# Shaping a minibinder against a Clostridium perfringens DUF2513 protein

The target, a DUF2513 domain-containing protein from Clostridium perfringens: MRLNPDCIRDILLFVEDNTDYEKDCVSSDEILAALSNYDKNTLFYHISKMYSAELFDDVYYSDDEVDLVSSLSWTGHAYLDNIRDNNLWAKTKSAAGKFASISLPILIQKAADIATLSLSNS

The starting design, an 81-residue minibinder: MSLEEIVEKLKGGRWRYLEKIEVEDERGNEHTFRVYAADEPDEEGRLELKIIRIIGDVYRRFPAVLRLEDAEEFARELANQ

Computed backbone of the complex, before any changes:
Amino acid sequence: MRLNPDCIRDILLFVEDNTDYEKDCVSSDEILAALSNYDKNTLFYHISKMYSAELFDDVYYSDDEVDLVSSLSWTGHAYLDNIRDNNLWAKTKSAAGKFASISLPILIQKAADIATLSLSNS
Amino acid sequence: MSLEEIVEKLKGGRWRYLEKIEVEDERGNEHTFRVYAADEPDEEGRLELKIIRIIGDVYRRFPAVLRLEDAEEFARELANQ
């Protein structure tokens, strides 16, 4: 399945908004209900790849399905902060769309580079 | 759960659900925990566990390194804090 950068951003925003020190995980049922514009196959594929890219501290599985997702890792927070602004997000997506395919780690680095250049040009 | 069942469940190195623990605290309140592991047991049969307490929709993680048989006592200690 090709990665959808908007799906990744939507998952990051939901997890950020719904975790803290007391509630340090969200359930897959909460994610499926909140992000119902994506099907389960899409959300679970993206969550698993986001975990491989270290955007979450942990992902927990039951019967080979995503069960719980932890709060964002330091890397997850940093990436989300670089793409939270709609102008930087549009630039990040445009840079990613110029190539046939881009890995999630490379997309994360490009978002950081674009955010840095924006600060230099301010 | 047998050692063979644990090893089979932990294929692929993901955090996998092993069991649910339900304990009653000193006030009579019931506490629910889910137990997850990612790696095979050590030579002493200990697992690196994530023991997750559930209260309504609030999930809180507690790391531990224990034999699976000792997880209930750990959960009971958490419930009585």

The site centres on target strands carrying C25, S27, D58 to S62, D67 and L68, bordered by loop residues Y21 to D24 and D64. It offers the binder backbone edges to pair with, a hydrophobic patch at Y60 and L68, and a largely acidic rim. All structures and outcomes here are model predictions, not experimental results.

Each step alters the template, meaning the best design so far, and is compared with it. Substitutions always refer to the binder.

## The loop at position 15 and the fourth strand

The first step is W15->H, and predicted binding is unchanged. In this binder loop, tryptophan lies against target D58 and Y60 and hydrogen-bonds to D58. Histidine keeps the packing and the backbone pairing with target Y61, but hydrogen-bonds to target Y51 instead. The smaller ring seems an even trade, and the template keeps W15.

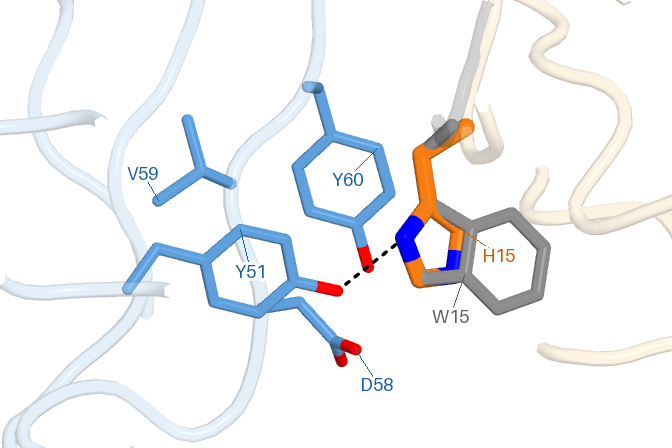
W15->H beside target Y51, D58 and Y60, with the old side chain gray, the new one orange and target residues blue. Each close-up shows one of several predicted models, with close polar atoms joined by dashes; only those that persist from model to model count as bonds in the text.

With V58->I, on the fourth strand, predicted affinity stays level. Valine rests against target E22 and K23, isoleucine against K23 alone. These charged loop residues probably offer an extra methyl group little to bury against. V58 stays.

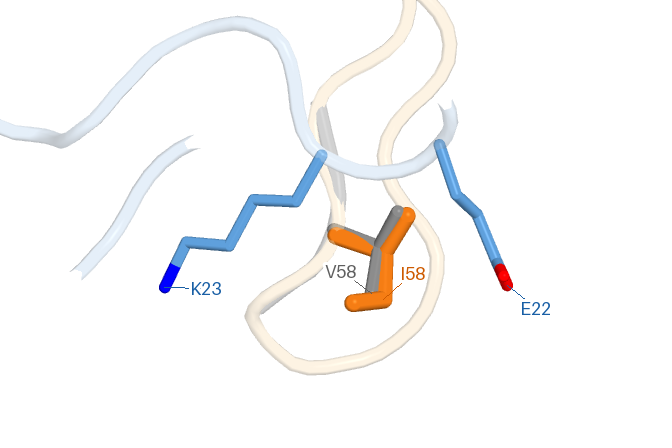
V58->I next to target E22 and K23.

Further along that strand, F62->Y ranks about the same as the template. Neither ring makes lasting contact with the target, so the added hydroxyl has no evident partner there. It is not carried forward.

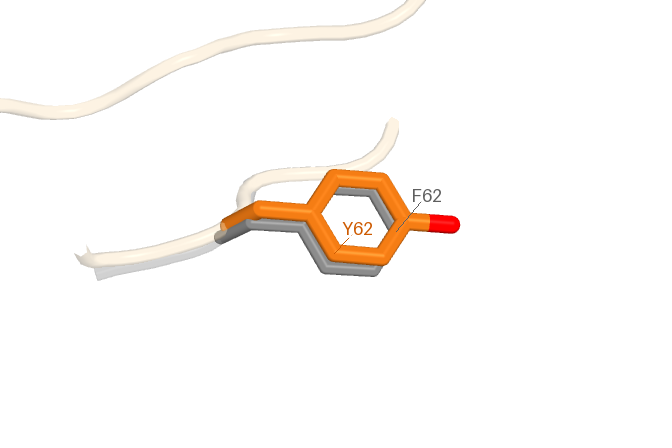
F62->Y, with no target residue near enough to draw.

R60->V, also on the fourth strand, is predicted to diminish binding. Arginine only grazes target Y21, E22 and D24, and valine grazes the last two. However, binder D57 and R61 lose their backbone hydrogen bonds to target K23 and D24, respectively. A positive charge near this acidic loop may help hold the strand in place, and R60 is retained.

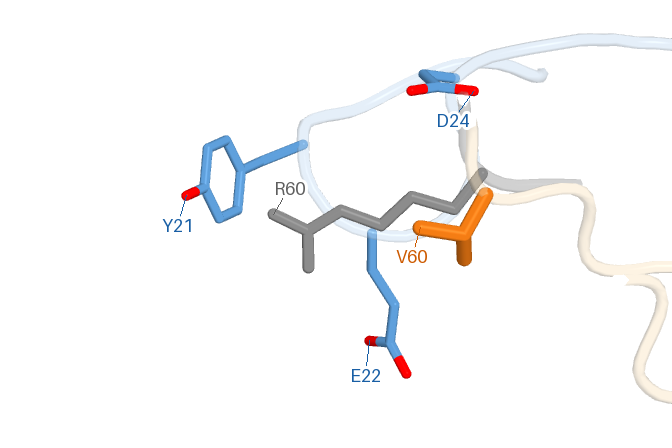
R60->V near target Y21, E22 and D24.

## The sheet face and its borders

On the third strand, I52->V is predicted to boost binding. Isoleucine contacts target Y60 and L68, while valine reaches only L68. Meanwhile, binder R61 gains a hydrogen bond to target Y60, and binder Y36 settles against target D67. Removing a methyl group may let the neighbours fit better while keeping a branched, strand-friendly residue. This design becomes the template.

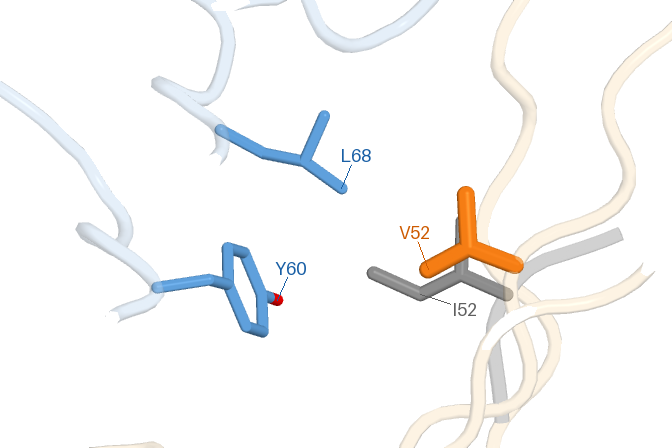
I52->V facing target Y60 and L68.

Predicted affinity falls with R16->Y + R34->L, on the first and second strands. The arginines form salt bridges with target D64 and D67, respectively. Tyrosine merely brushes target Y61 and D64, and leucine brushes L68. Lost charge pairing is a plausible cause, though the cost cannot be assigned to either substitution. Both are dropped.

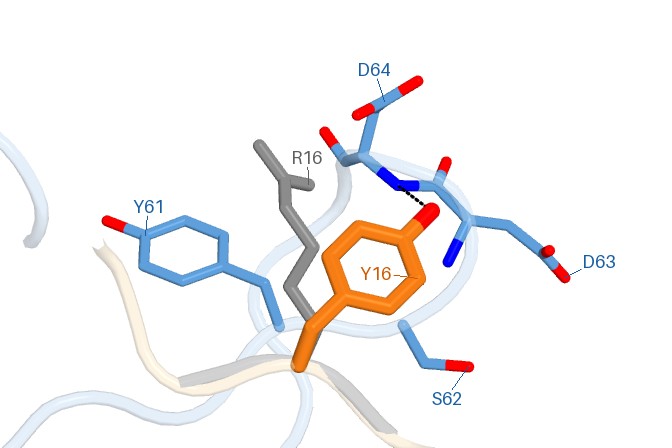
R16->Y near target Y61, S62, D63 and D64.

Y59->E, on the fourth strand, leaves predicted binding about where it was. Tyrosine packs against target C25, S27 and L68. Glutamate keeps only C25 of these, and its backbone still pairs with target D24 but no longer with C25. It gains a salt bridge to target K23 while approaching the like charge of E30. Gains and losses may cancel, and the template keeps Y59.

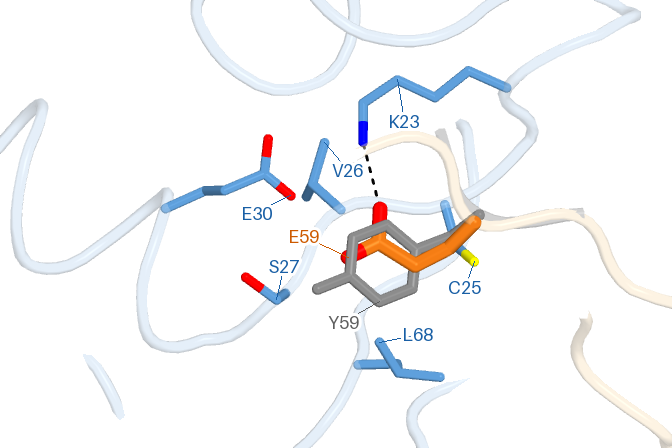
Y59->E among target K23, C25, S27, E30 and L68.

Two loop substitutions, W15->M + D57->E, together underperform in silico. Methionine preserves the packing on target Y60 and backbone pairing with Y61, but gives up tryptophan's contacts with D58. Glutamate keeps the backbone hydrogen bond to target K23 and stays near E30, but lacks aspartate's salt bridge to K23. Either loss could matter, and neither substitution is kept.

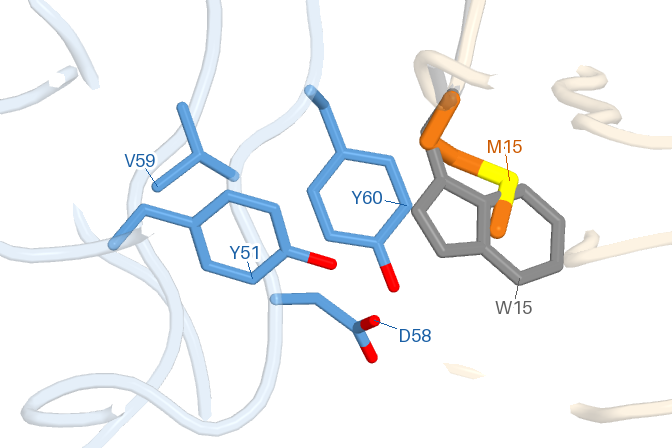
W15->M beside target Y51, D58, V59 and Y60.

## Around target Y60 and the acidic rim

Y36->T, on the second strand, ranks far lower. Tyrosine spans target Y60, D67 and L68 and hydrogen-bonds to D67. With threonine, the binder cannot be placed reliably on the target, so there are no new contacts to interpret. A short side chain presumably cannot fill the ring's space. Y36 remains.

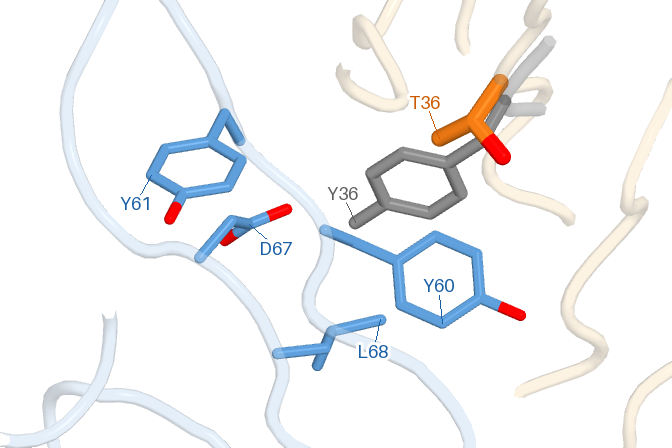
Y36->T with target Y60, Y61, D67 and L68.

Predicted binding is reduced by K50->E, on the third strand. Lysine lies against target Y60 and forms a salt bridge with D58. Glutamate still packs against Y60 and even hydrogen-bonds to it, but puts a negative charge beside D58. Exchanging attraction for repulsion likely outweighs the new bond, so K50 stays.

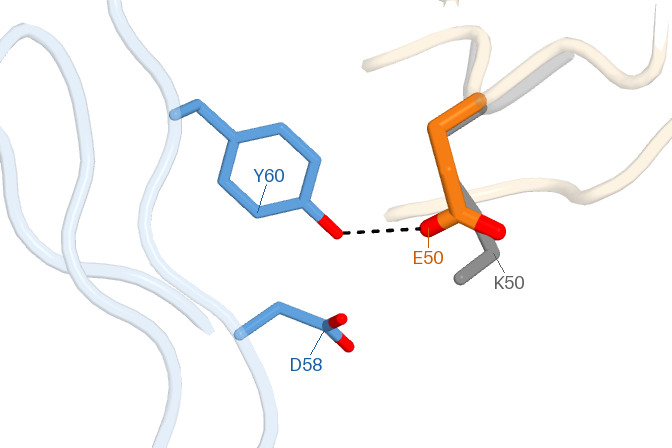
K50->E beside target D58 and Y60.

Back on the fourth strand, R60->L ranks lower. In this template, arginine forms a salt bridge with target E22, whereas leucine finds no lasting contact. Binder Y59 and R61 also lose backbone hydrogen bonds to target D24, and binder V52 leaves target L68. As with valine, removing the arginine appears to loosen the surrounding interface, and the substitution is discarded.

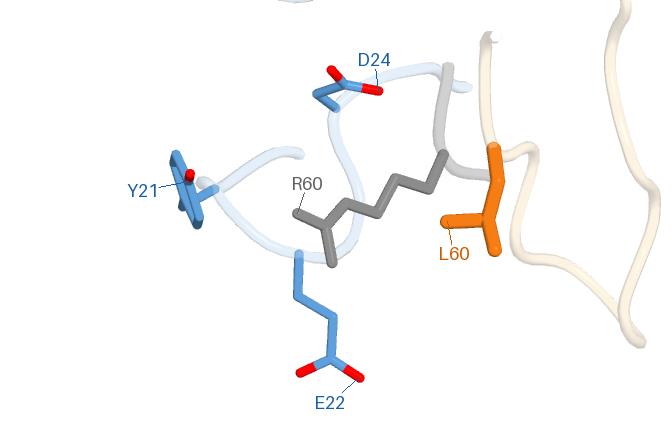
R60->L near target Y21, E22 and D24.

With Y36->K, predicted affinity falls sharply. Lysine might in principle pair with target D67, but no trustworthy binding arrangement emerges. Taken with threonine, this suggests that neither a hydroxyl nor a long, charged chain replaces a flat ring across target Y60 and L68. The template keeps its tyrosine.

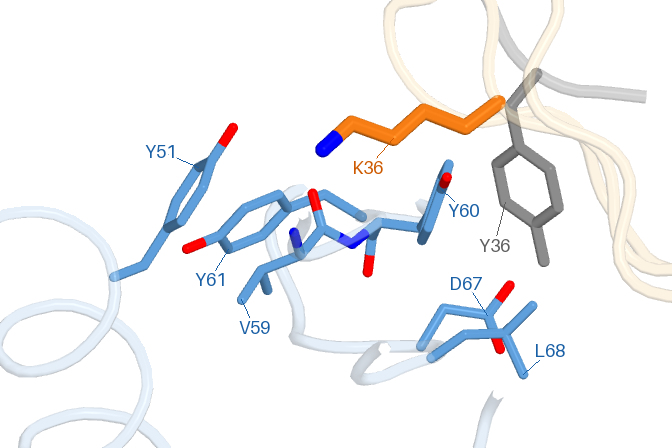
Y36->K, overlaid on the template's pose, near target Y60, Y61, D67 and L68.

## The strand edges at target D24 and Y61

Y59->F + R61->T, both on the fourth strand, outperforms the template in silico. Phenylalanine keeps tyrosine's packing on target C25, S27 and L68 and its backbone pairing with D24, though not with C25. Arginine at 61 forms salt bridges with target D24 and D58 and also reaches C25 and Y60. Threonine touches only D24, packing against it and hydrogen-bonding through both backbone and side chain.

A compact, strand-favouring residue may serve better here than a flexible one with wider reach, but the two substitutions are not tested apart. Both enter the template.

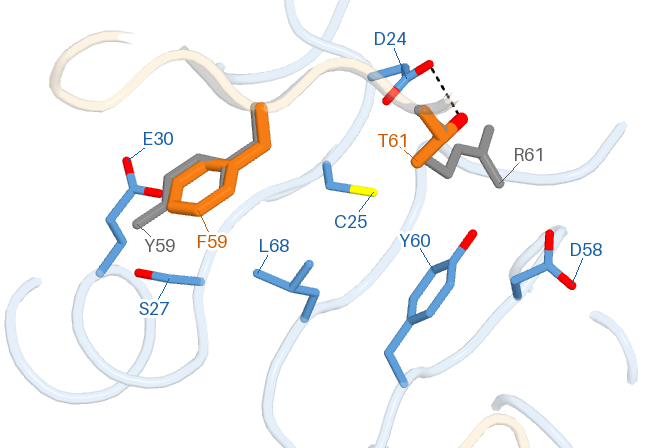
Y59->F + R61->T with target D24, C25, S27, D58, Y60 and L68.

Next comes T61->Y, which is predicted to diminish binding greatly. Tyrosine retains the packing and backbone hydrogen bond with target D24, and binder R60 now leans on D24 too, but threonine's side-chain hydrogen bond disappears. That bond may matter, or the rigid ring may fit poorly, though the contacts alone hardly explain so large a drop. T61 is kept.

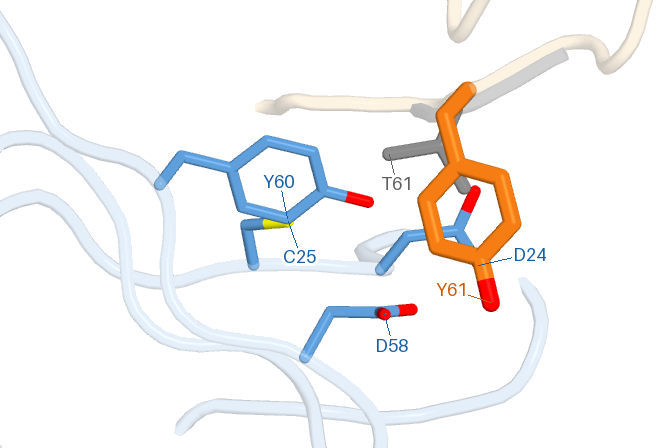
T61->Y near target D24, C25, D58 and Y60.

On the first strand, R16->H + Y17->D has no clear effect on predicted affinity. Histidine gives up the salt bridge to target D64 and only skims Y61 and D64. Aspartate keeps tyrosine's backbone pairing with target Y61 and packing on S62, and adds a hydrogen bond to S62. Either the salt bridge is dispensable or the new bond offsets its loss. The template stands.

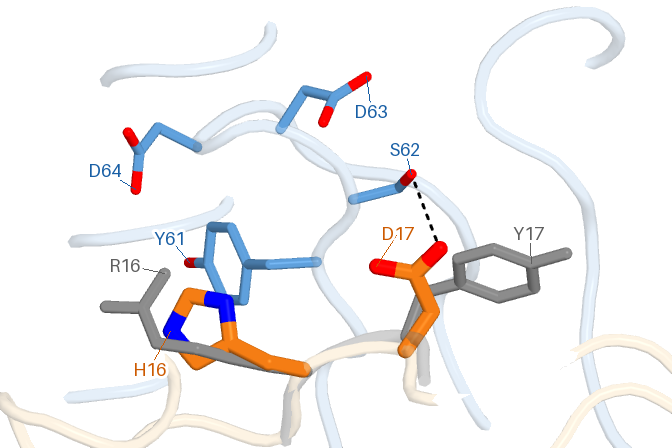
R16->H + Y17->D alongside target Y61, S62, D63 and D64.

Predicted binding is reduced when the fourth strand takes R60->Q. Arginine and glutamine both rest against target E22, so the contacts do not account for the difference. Like valine and leucine, however, glutamine is neutral, which suggests that attraction to the acidic loop matters. R60 stays.

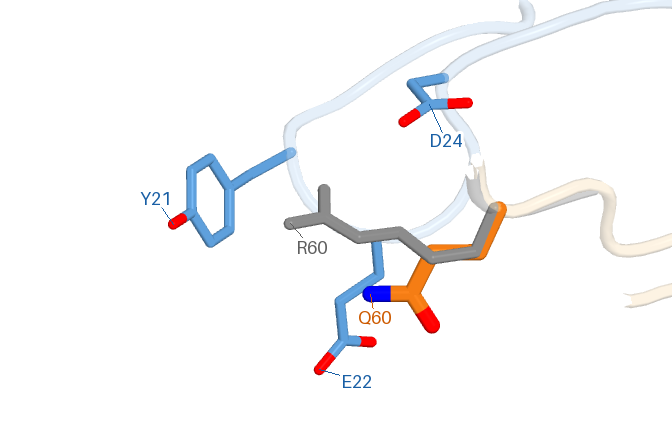
R60->Q near target Y21, E22 and D24.

Y17->V + K50->I, on the first and third strands, ranks much lower. Valine preserves the backbone pairing with target Y61 and the contact with S62. Isoleucine still packs against target Y60 but cannot form lysine's salt bridge to D58. That loss fits the result of K50->E, although valine may share the cost. Neither is adopted.

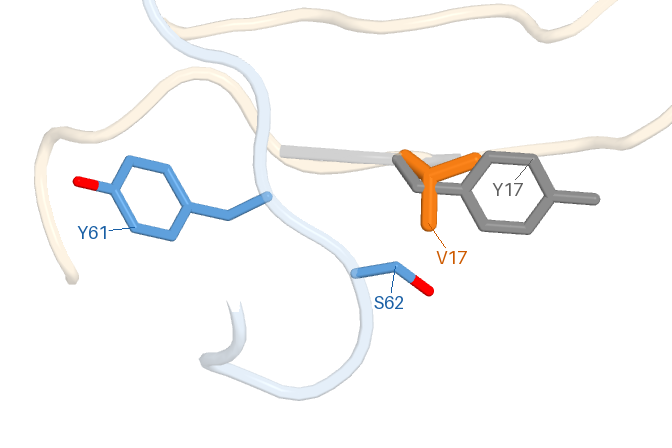
Y17->V beside target Y61 and S62.

## The whole interface

The best design carries I52->V + Y59->F + R61->T. It ranks far higher than the starting design in silico, and its interface is predicted with confidence.

Its sequence: MSLEEIVEKLKGGRWRYLEKIEVEDERGNEHTFRVYAADEPDEEGRLELKIVRIIGDVFRTFPAVLRLEDAEEFARELANQ

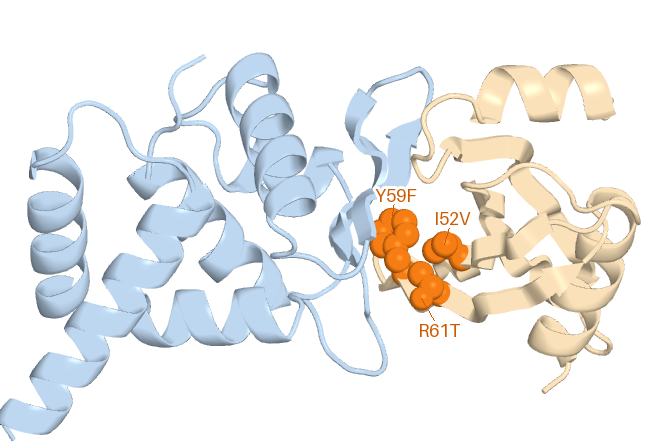
The final complex, with the target pale blue, the binder pale orange and the side chains that differ from the start as orange spheres.

The predictions favour a binder that pairs backbone with both edges of the site: binder 15 and 17 with target Y61, and binder 57, 59 and 61 with target K23 and D24. Between them, binder Y36 covers target Y60, D67 and L68, and valine suits position 52 better than isoleucine. Phenylalanine at 59 with a small, hydrogen-bonding threonine at 61 is the preferred combination among those tried.

Around the acidic rim, the predictions favour positive charge at binder 50, facing target D58, and at binder 60, near target E22. Binder positions 15, 58, 59 and 62 tolerate some variation, as do 16 and 17 when changed together. The changes they disfavour are replacing the ring at 36, placing an acid at 50, neutralising 60, putting a bulky ring at 61, and removing the arginines at 16 and 34 together.